# Tuning a nanobody against a NIPSNAP domain-containing protein

Target, a NIPSNAP domain-containing protein: MFYRRKHYIIKSSFIETFNDHFNNTNLPNQLKHGSRLVGRWMRDQKDGTTEVFAIWEYDHYEDYIAIETQIKNDRAHVARIKDWYELHGGRDHVLSEYILEVKNEALEDTVSK

Starting nanobody, numbered sequentially: EVQLVESGGRLVRTGGSLRLSCAASGFTSSLFWMGWFRQAPGKEREVVAAILIDSGLTTHASFVKGRFTISRDNAKNTVYLQMNSLKPEDTAVYYCAAEPAVGTRDPDGERYWGQGTQVTVSS

Co-folded model of the target and the binder:
């Protein structure tokens, strides 16, 4: 098993838009290409930002690399992402105003099997 | 500013060996992984091998298992691809790739590419 955490700090005024994009666009595409979601959670930080993170699971590390390559080559999906950014003021605007931090981290399972 | 620089591609005979290197510079945060892809004429770019920067965990495509080995120089932010028992079908442009662990510019992940280095395997 290979686990990764995707972690974000989001301006709270954008959180509904951000989560709708995940549920309607990114999640279906990830599942289509073979990713498995363990879960996705948020927590209001009480400073005008909201923390969001997801844990993804793969049989092997090579599956993660292959799936992400397929997602980047999925032209219909890439076009939907581009259109979403344009709807919300353009990629540079969204990434400077609303999506404040992004992390991608490998995780080690600590539970005895 | 961010650069991946490949070197070591050249003409070699079938059965020969070759070592590619890729040096990463200009990253402001740690890398999540580095790896090697290849692209033969008329084909899509395909993963050859990758290494997680934090743990050193490696993966290799099934078509190169036992022949190619990815490794990392911990001191230099450099990865290598040792290529043994080369075959004519290994002829391609080889690209270094990396993804940062932290990046405020791309919520869906940023992937950086080198310029590519040509490997040609003659019979």
């Amino acid at each position: 098993m290979f686990y990764r955490r995707k972690h974000y700090i989001i301006k709270s005024s954008f959180i509904e838009t951000f989560n709708d994009h995940f549920n309607n666009t990114n999640l279906p595409n990830q599942l289509k290409h073979g990713s498995r979601l363990v879960g996705r959670w948020m927590r209001d930080q009480k400073d005008g930002t909201t923390e969001v993170f997801a844990i993804w699971e793969y049989d092997h590390y090579e599956d993660y690399i292959a799936i992400e390559t397929q997602i980047k080559n999925d032209r219909a999906h890439v076009a939907r992402i581009k259109d979403w950014y344009e709807l919300h003021g353009g990629r540079d605007h969204v990434l400077s105003e609303y999506i404040l931090e992004v992390k991608n981290e490998a995780l080690e399972d600590t539970v005895s099997k | 500013e961010v650069q991946l620089v490949e070197s070591g591609g050249r003409l070699v005979r079938t059965g020969g060996s070759l070592r590619l290197s890729c040096a990463a510079s200009g990253f402001t945060s740690s890398l999540f992984w580095m790896g090697w892809f290849r692209q033969a004429p008329g084909k899509e770019r395909e993963v050859v091998a990758a290494i997680l920067i934090d743990s050193g965990l490696t993966t290799h495509a099934s078509f190169v298992k036992g022949r190619f080995t990815i490794s990392r120089d911990n001191a230099k932010n450099t990865v290598y691809l040792q290529m043994n028992s080369l075959k004519p079908e290994d002829t391609a442009v080889y690209y270094c790739a990396a993804e940062p662990a932290v990046g405020t510019r791309d919520p869906d992940g940023e992937r950086y590419w080198g310029q590519g280095t040509q490997v040609t395997v003659s019979s």

All structures and effects on binding described here were computed rather than measured.

## Candidate 1: P107M

In the binder's CDR3, P107 rested against target Y8, Y85 and I99, with its backbone hydrogen-bonded to K6 and Y8. The swap ranked about level with the starting design, which remained the incumbent. Methionine kept the backbone bonds and Y8 packing but traded target Y85 and I99 for F18, H21 and W84, apparently an even exchange.

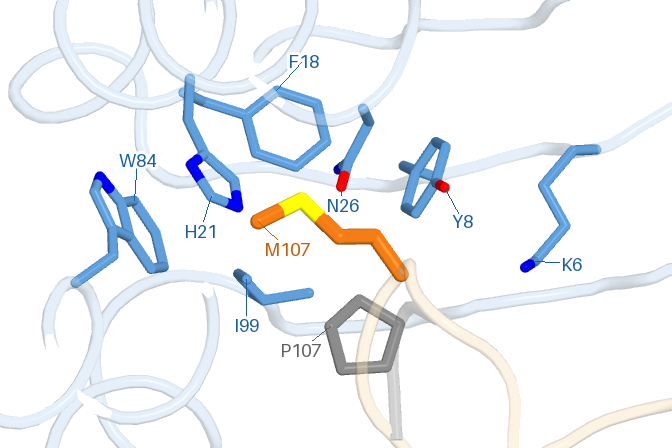
P107M with the old side chain in gray, the new in orange, and target residues including Y8, F18, H21 and W84 in blue. Each close-up shows one of several predicted models, with close polar atoms joined by dashes; a bond that most other predictions lack is treated as absent in the text.

## Candidate 2: W33I+R105L+D106Q+R111Q

Binder W33 touched target I65, R105 and D106 formed salt bridges with target D92 and R91 respectively, and R111 engaged target T69 and K72. This candidate scored far below the incumbent. No reliable complex emerged, so the cause was unclear, though removing an aromatic contact together with the charge pairs may have been too disruptive.

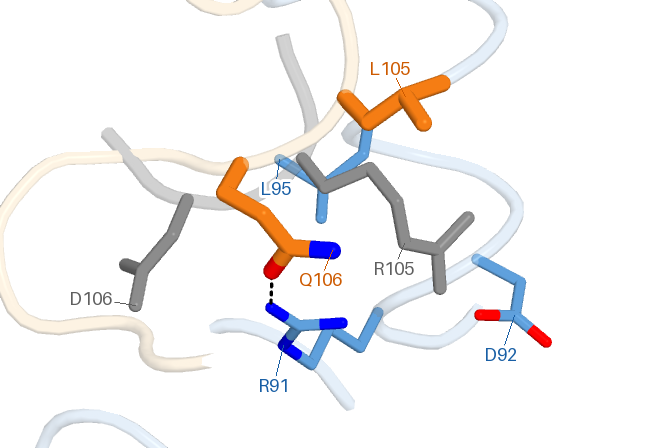
D106Q+R105L with target R91, D92 and L95.

## Candidate 3: L52M+G109Q

CDR2's L52 lay against target F2 and Y61, while CDR3's G109 only grazed target K6 and K72. The pair was predicted to diminish binding. M52 kept leucine's contacts and added target A106, and Q109 found no lasting partner. The contacts did not explain the decline.

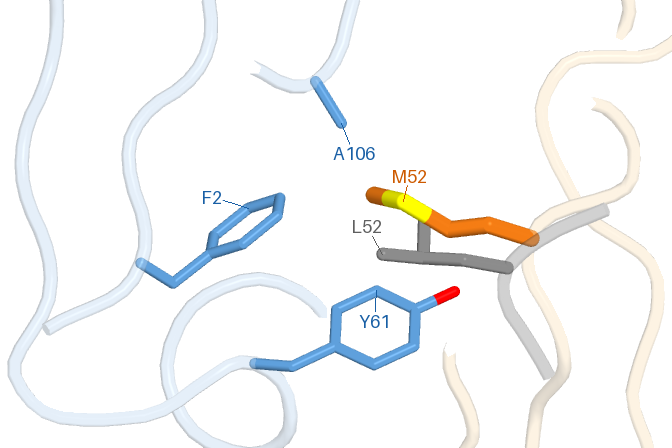
L52M beside target F2, Y61 and A106.

## Candidate 4: A50V+L52V+A101Y+G103L

Binder A50 and L52 covered target F2, Y61 and I65 between them. In CDR3, A101 and G103 made backbone-to-backbone hydrogen bonds with target strand residues N104 and V102. The combination ranked far worse and could not be placed confidently on the target. Bulky side chains may have obstructed the strand pairing, but no swap could be singled out.

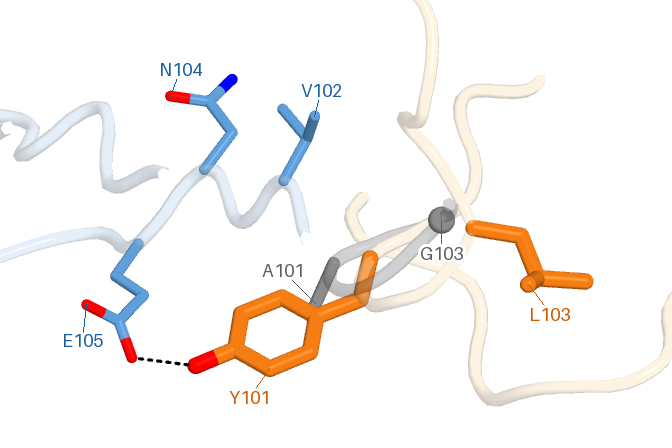
A101Y+G103L with target V102, N104 and E105.

## Candidate 5: P107D+R111W

Binder P107 still sat against target Y8, Y85 and I99, while R111 hydrogen-bonded to target T69 and leaned on K72. This candidate scored above the start and became the incumbent.

W111 spread over the target helix at E68, T69 and K72, whereas D107 had no consistent contact. Binder E99 gained a hydrogen bond to target N104, and the G109 backbone gained one to target K72. An indole can cover a lysine's aliphatic stem without arginine's charge repulsion, which plausibly helped, although the swaps were not tested separately.

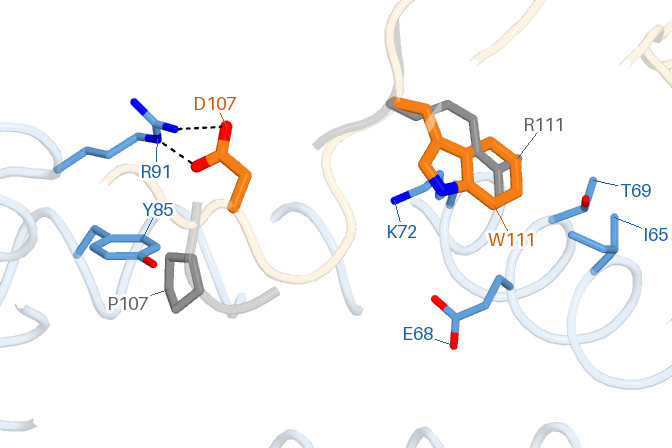
P107D+R111W near target E68, T69, K72 and Y85, with the old binder laid onto the new pose.

## Candidate 6: L31P+A101S+R105L+G109D

Binder L31 had no regular partner, the backbones of A101 and G109 bonded to target N104 and K72, and R105 now sat near the like-charged target R91. Together the swaps were predicted to boost binding, and all were carried forward.

L105 settled among target Y8, Y85, I99 and V102, and D109 added a salt bridge to target K6. Binder T104 and D106 also engaged that lysine, with D106 hydrogen-bonding to target Y8 too. S101 kept its backbone bond, and P31 stayed uninvolved. Exchanging repulsion for hydrophobic packing probably contributed, though R105L had also been part of candidate 2, so its surroundings seemed to matter.

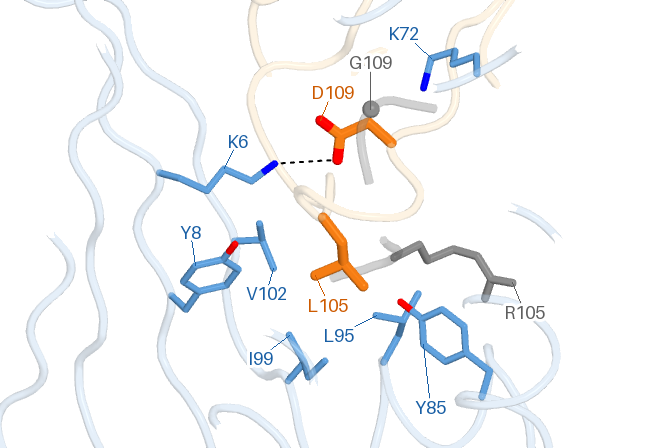
R105L+G109D with target K6, Y8, K72, Y85 and I99, the old binder superimposed on the new pose.

## Candidate 7: W33S+L52I+G103I+D106G

Binder W33 touched target I65, L52 met target F2 and Y61, and G103 paired with target V102. D106 formed salt bridges to target R4 and K6 and a hydrogen bond to Y8. The result ranked worse than the incumbent.

I103 preserved the strand pairing, and I52 kept its packing but not its backbone bond. S33 and G106 were left with only glancing contacts. Losing the aromatic ring and the carboxylate likely outweighed I103's new packing against target V102.

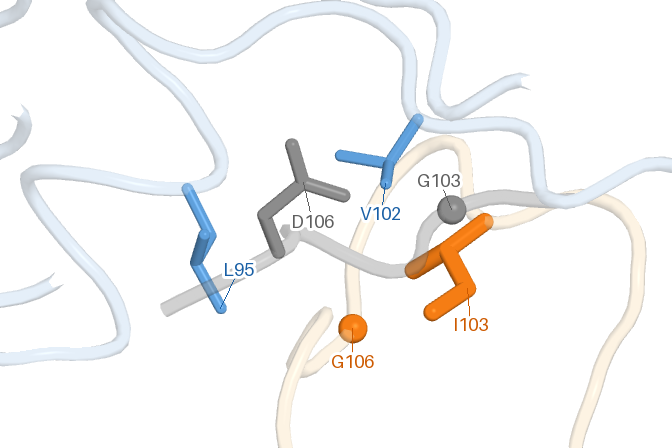
D106G+G103I near target L95 and V102, with the old binder overlaid on the new pose.

## Candidate 8: L105M+W111H

Binder L105 occupied the target's Y8, Y85, I99 and V102 patch, and W111 covered target E68, T69 and K72. Replacing both was predicted to diminish binding sharply. M105 retained target I99 but shifted toward F18 and W84, and H111 reached only K72. Binder D106 also lost its bridge to target K6. The smaller ring and the rearranged loop contacts could both have been responsible.

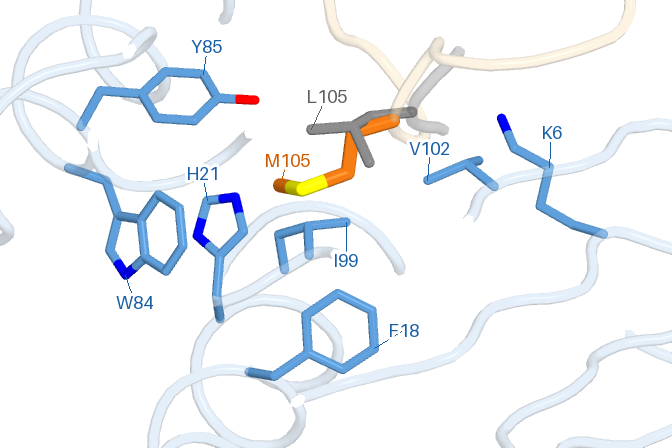
L105M among target F18, W84, Y85, I99 and V102.

## Candidate 9: T59V

CDR2's T59 lay against Y61 and E62 on a target helix. With valine there, the design scored below the incumbent. The local packing survived, but the distant binder D106 lost its salt bridge to target K6. Valine resembles threonine in shape but lacks the hydroxyl, which may have suited the acidic target E62 better.

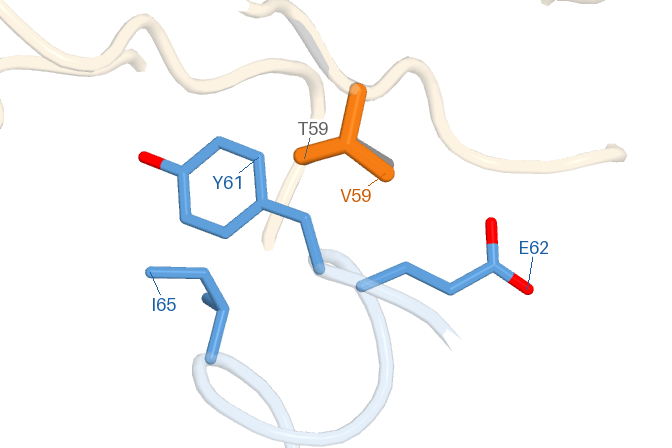
T59V next to target Y61, E62 and I65.

## Candidate 10: S101L+G103L

Binder S101 and G103 held the target strand through backbone hydrogen bonds to N104 and V102. The double leucine ranked far worse. Both bonds vanished: L101 merely brushed the strand, while L103 pressed against target K6, V102 and N104. Side-chain packing was apparently a poor substitute for main-chain pairing.

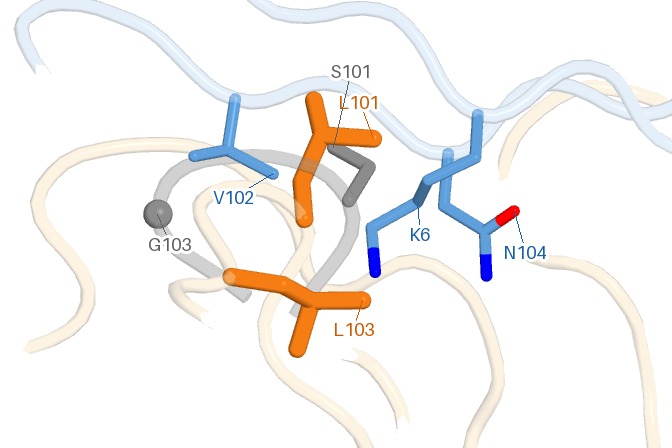
S101L+G103L alongside target K6, V102 and N104.

## Candidate 11: F32N+S101Q+T104S+L105Y

CDR1's F32 nestled against target Y64, N104, E105 and A106. The backbones of binder S101 and T104 bonded to target N104 and K6, and L105 filled the patch around target Y8 and I99. This set scored far below the incumbent.

Q101 kept its bond, but N32 offered only a hydrogen bond to the target N104 backbone, and S104 and Y105 hardly made contact. CDR2 packing thinned as well. Weakening separate hydrophobic anchors at once was the likely cost.

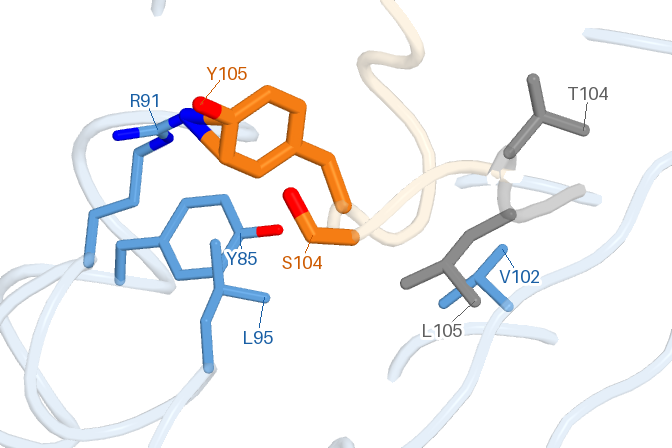
L105Y+T104S with target Y85, R91, L95 and V102, the old binder laid onto the new pose.

## Candidate 12: T58I+T104W+D106E+D107Y

Binder T58 skimmed target Y61, T104 bonded to target K6, D106 engaged target R4, K6 and Y8, and D107 touched target N26. The swaps were predicted to diminish binding.

I58 remained peripheral, while W104 and Y107 found target L95 and I81. E106 hydrogen-bonded to target Y8 and N26 but made no salt bridges. The added aromatic packing seemingly failed to repay the lost polar network around target K6.

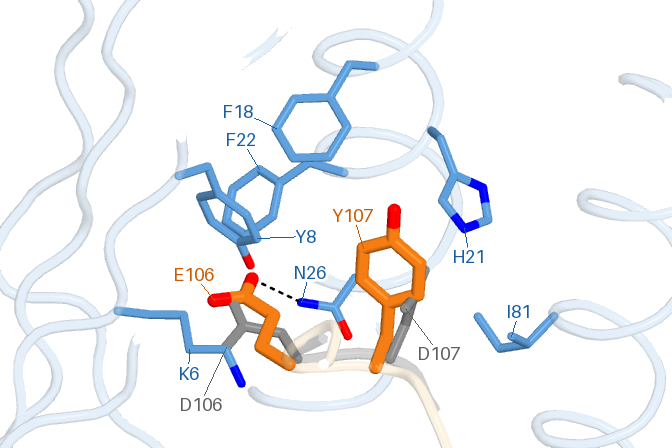
D106E+D107Y amid target K6, Y8, N26 and I81.

## Candidate 13: L57W+W111H

CDR2's L57 touched target F2 and Y61, and binder W111 spanned target E68, T69 and K72. The candidate ranked far worse. W57 kept only target F2, and H111 again kept only K72, despite binder F37 picking up target T69. The parallel with candidate 8 suggested that histidine covered too little of the helix, though it was never tried alone.

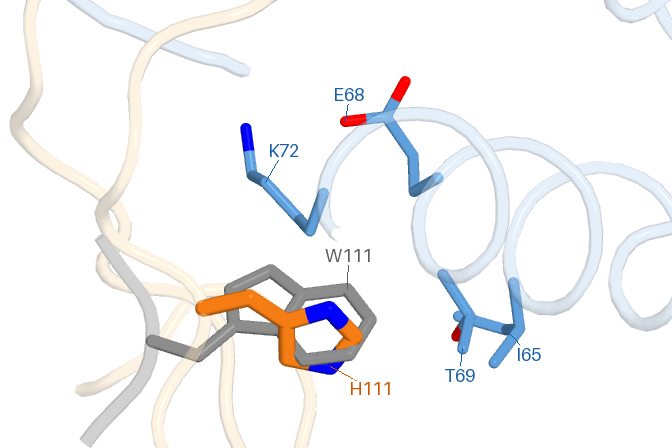
W111H facing target I65, E68, T69 and K72.

## Candidate 14: T59W+G103M

Binder T59 contacted target Y61 and E62, and G103 paired with the target V102 backbone. Enlarging both gave a design that scored below the incumbent. The new residues kept those contacts and even added some, including a hydrogen bond from W59 to target E62. However, binder A50, L57 and T104 lost their respective holds on target I65, Y61 and K6, suggesting that the extra bulk displaced neighbors.

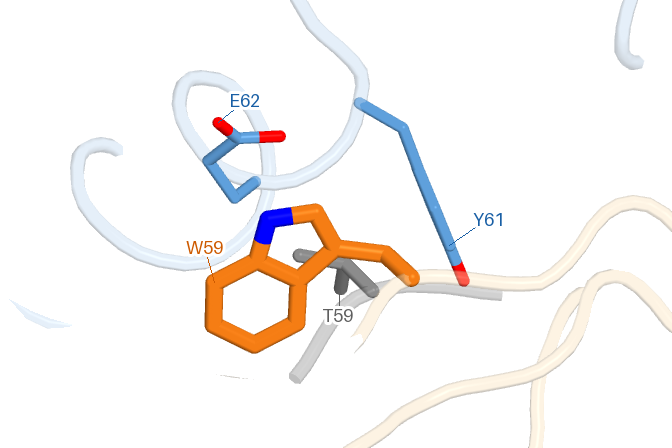
T59W beside target Y61 and E62.

## Candidate 15: E110D

CDR3's E110 had only a faint contact with target R91. Shortening it by a methylene was predicted to boost binding, making this the new incumbent.

D110 formed a salt bridge with target K72, and the binder D108 backbone bonded to the same lysine. Binder D107 left target N26 and now lay by Q30, I71 and H77. Since the charge was unchanged, the gain probably came from better placement of the carboxylate and the adjoining loop.

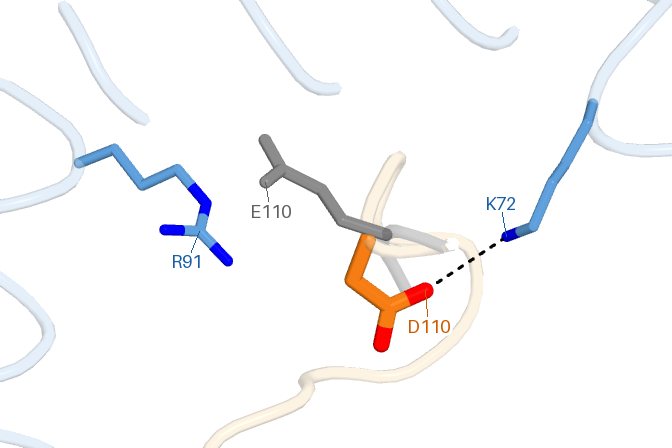
E110D with target K72 and R91.

## Candidate 16: L57Y+V102I+D106H+D107N

Binder L57 rested on target Y61, and the binder's V102 just reached the target strand. D106 engaged target K6, Y8 and N26, while D107 hydrogen-bonded to target Q30 and H77. This combination scored far below the new incumbent.

Y57 and I102 changed little, but H106 abandoned aspartate's partners and N107 made only a backbone bond to target K72. Binder L105 and W111 also lost some packing, so the aspartates may have been positioning the whole loop.

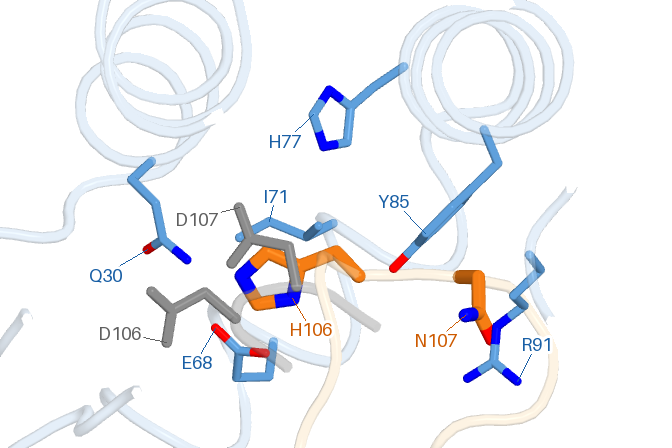
D107N+D106H near target Q30, E68, I71 and H77, with the old binder superimposed on the new pose.

## Candidate 17: A50Y+L57V+D107S+W111Y

Binder A50 sat against target Y61 and I65, L57 against target Y61, D107 by target Q30 and H77, and W111 over target E68, T69 and K72. The candidate ranked far worse, with no trustworthy binding mode to inspect. Tyrosine might have overfilled the space at binder position 50, but any of the swaps could have contributed.

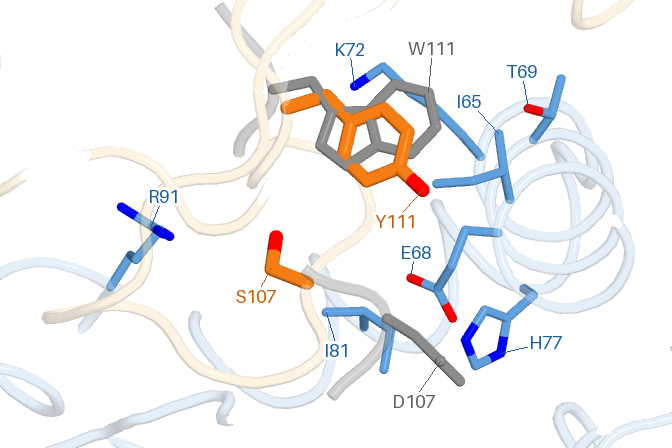
D107S+W111Y with target E68, T69, K72 and H77.

## Candidate 18: D109V

By this stage, binder D109 made only marginal contact with target K72. Valine there was predicted to diminish binding. Its backbone bonded to that lysine, but binder D110 lost its salt bridge to it. A nearly idle residue thus seemed to matter through its neighbor.

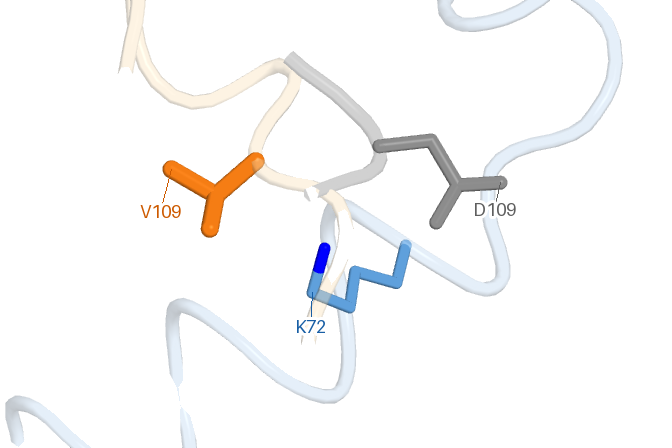
D109V next to target K72.

## Candidate 19: D106L

Binder D106 formed a salt bridge with target K6, hydrogen-bonded to Y8 and touched N26. The leucine variant scored below the incumbent. L106 turned to target Y85 and I99, while binder L105 lost target Y85 and T104 lost its bond to target K6. The swap appeared to give up polar contacts only to compete for an occupied hydrophobic patch.

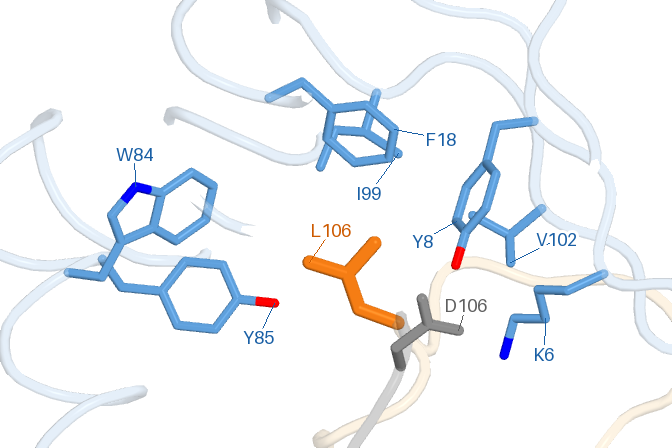
D106L among target K6, Y8, Y85 and I99.

## The best design and what the predictions favored

Candidate 15 was the overall best, carrying L31P+A101S+R105L+P107D+G109D+E110D+R111W. It ranked far better than the start, and its interface was modelled with confidence.

Final nanobody: EVQLVESGGRLVRTGGSLRLSCAASGFTSSPFWMGWFRQAPGKEREVVAAILIDSGLTTHASFVKGRFTISRDNAKNTVYLQMNSLKPEDTAVYYCAAEPSVGTLDDDDDWYWGQGTQVTVSS

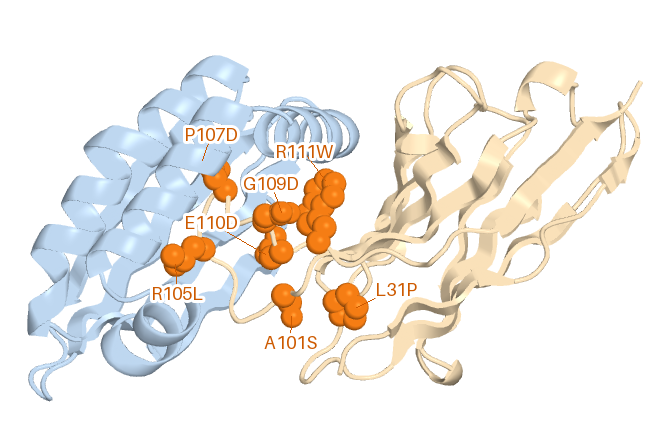
The whole final complex, with the target in pale blue, the binder in pale orange and side chains that differ from the start as orange spheres.

The predictions favored hydrophobic anchors of well-matched size. These were binder F32 against target Y64 and the adjacent strand, W33, V47, A50, L52 and L57 around target Y61 and I65, L105 among target Y8, Y85, L95 and I99, and a broad W111 across target E68, T69 and K72. Beside target E62, the small, polar T59 was preferred to valine.

They also favored compact residues at binder 101 and 103, whose backbones paired with the target strand, and an acidic CDR3. There, D106 met target K6 and Y8, D107 met target Q30 and H77, D108 met target R91, and D110 met target K72. Single swaps supported aspartate at 106, 109 and 110, whereas the case for the anchors rested on contacts and grouped swaps.

The changes to avoid, by these predictions, were replacing loop aspartates with hydrophobic residues, shrinking the aromatic anchors, and adding bulk at both strand-pairing positions at once.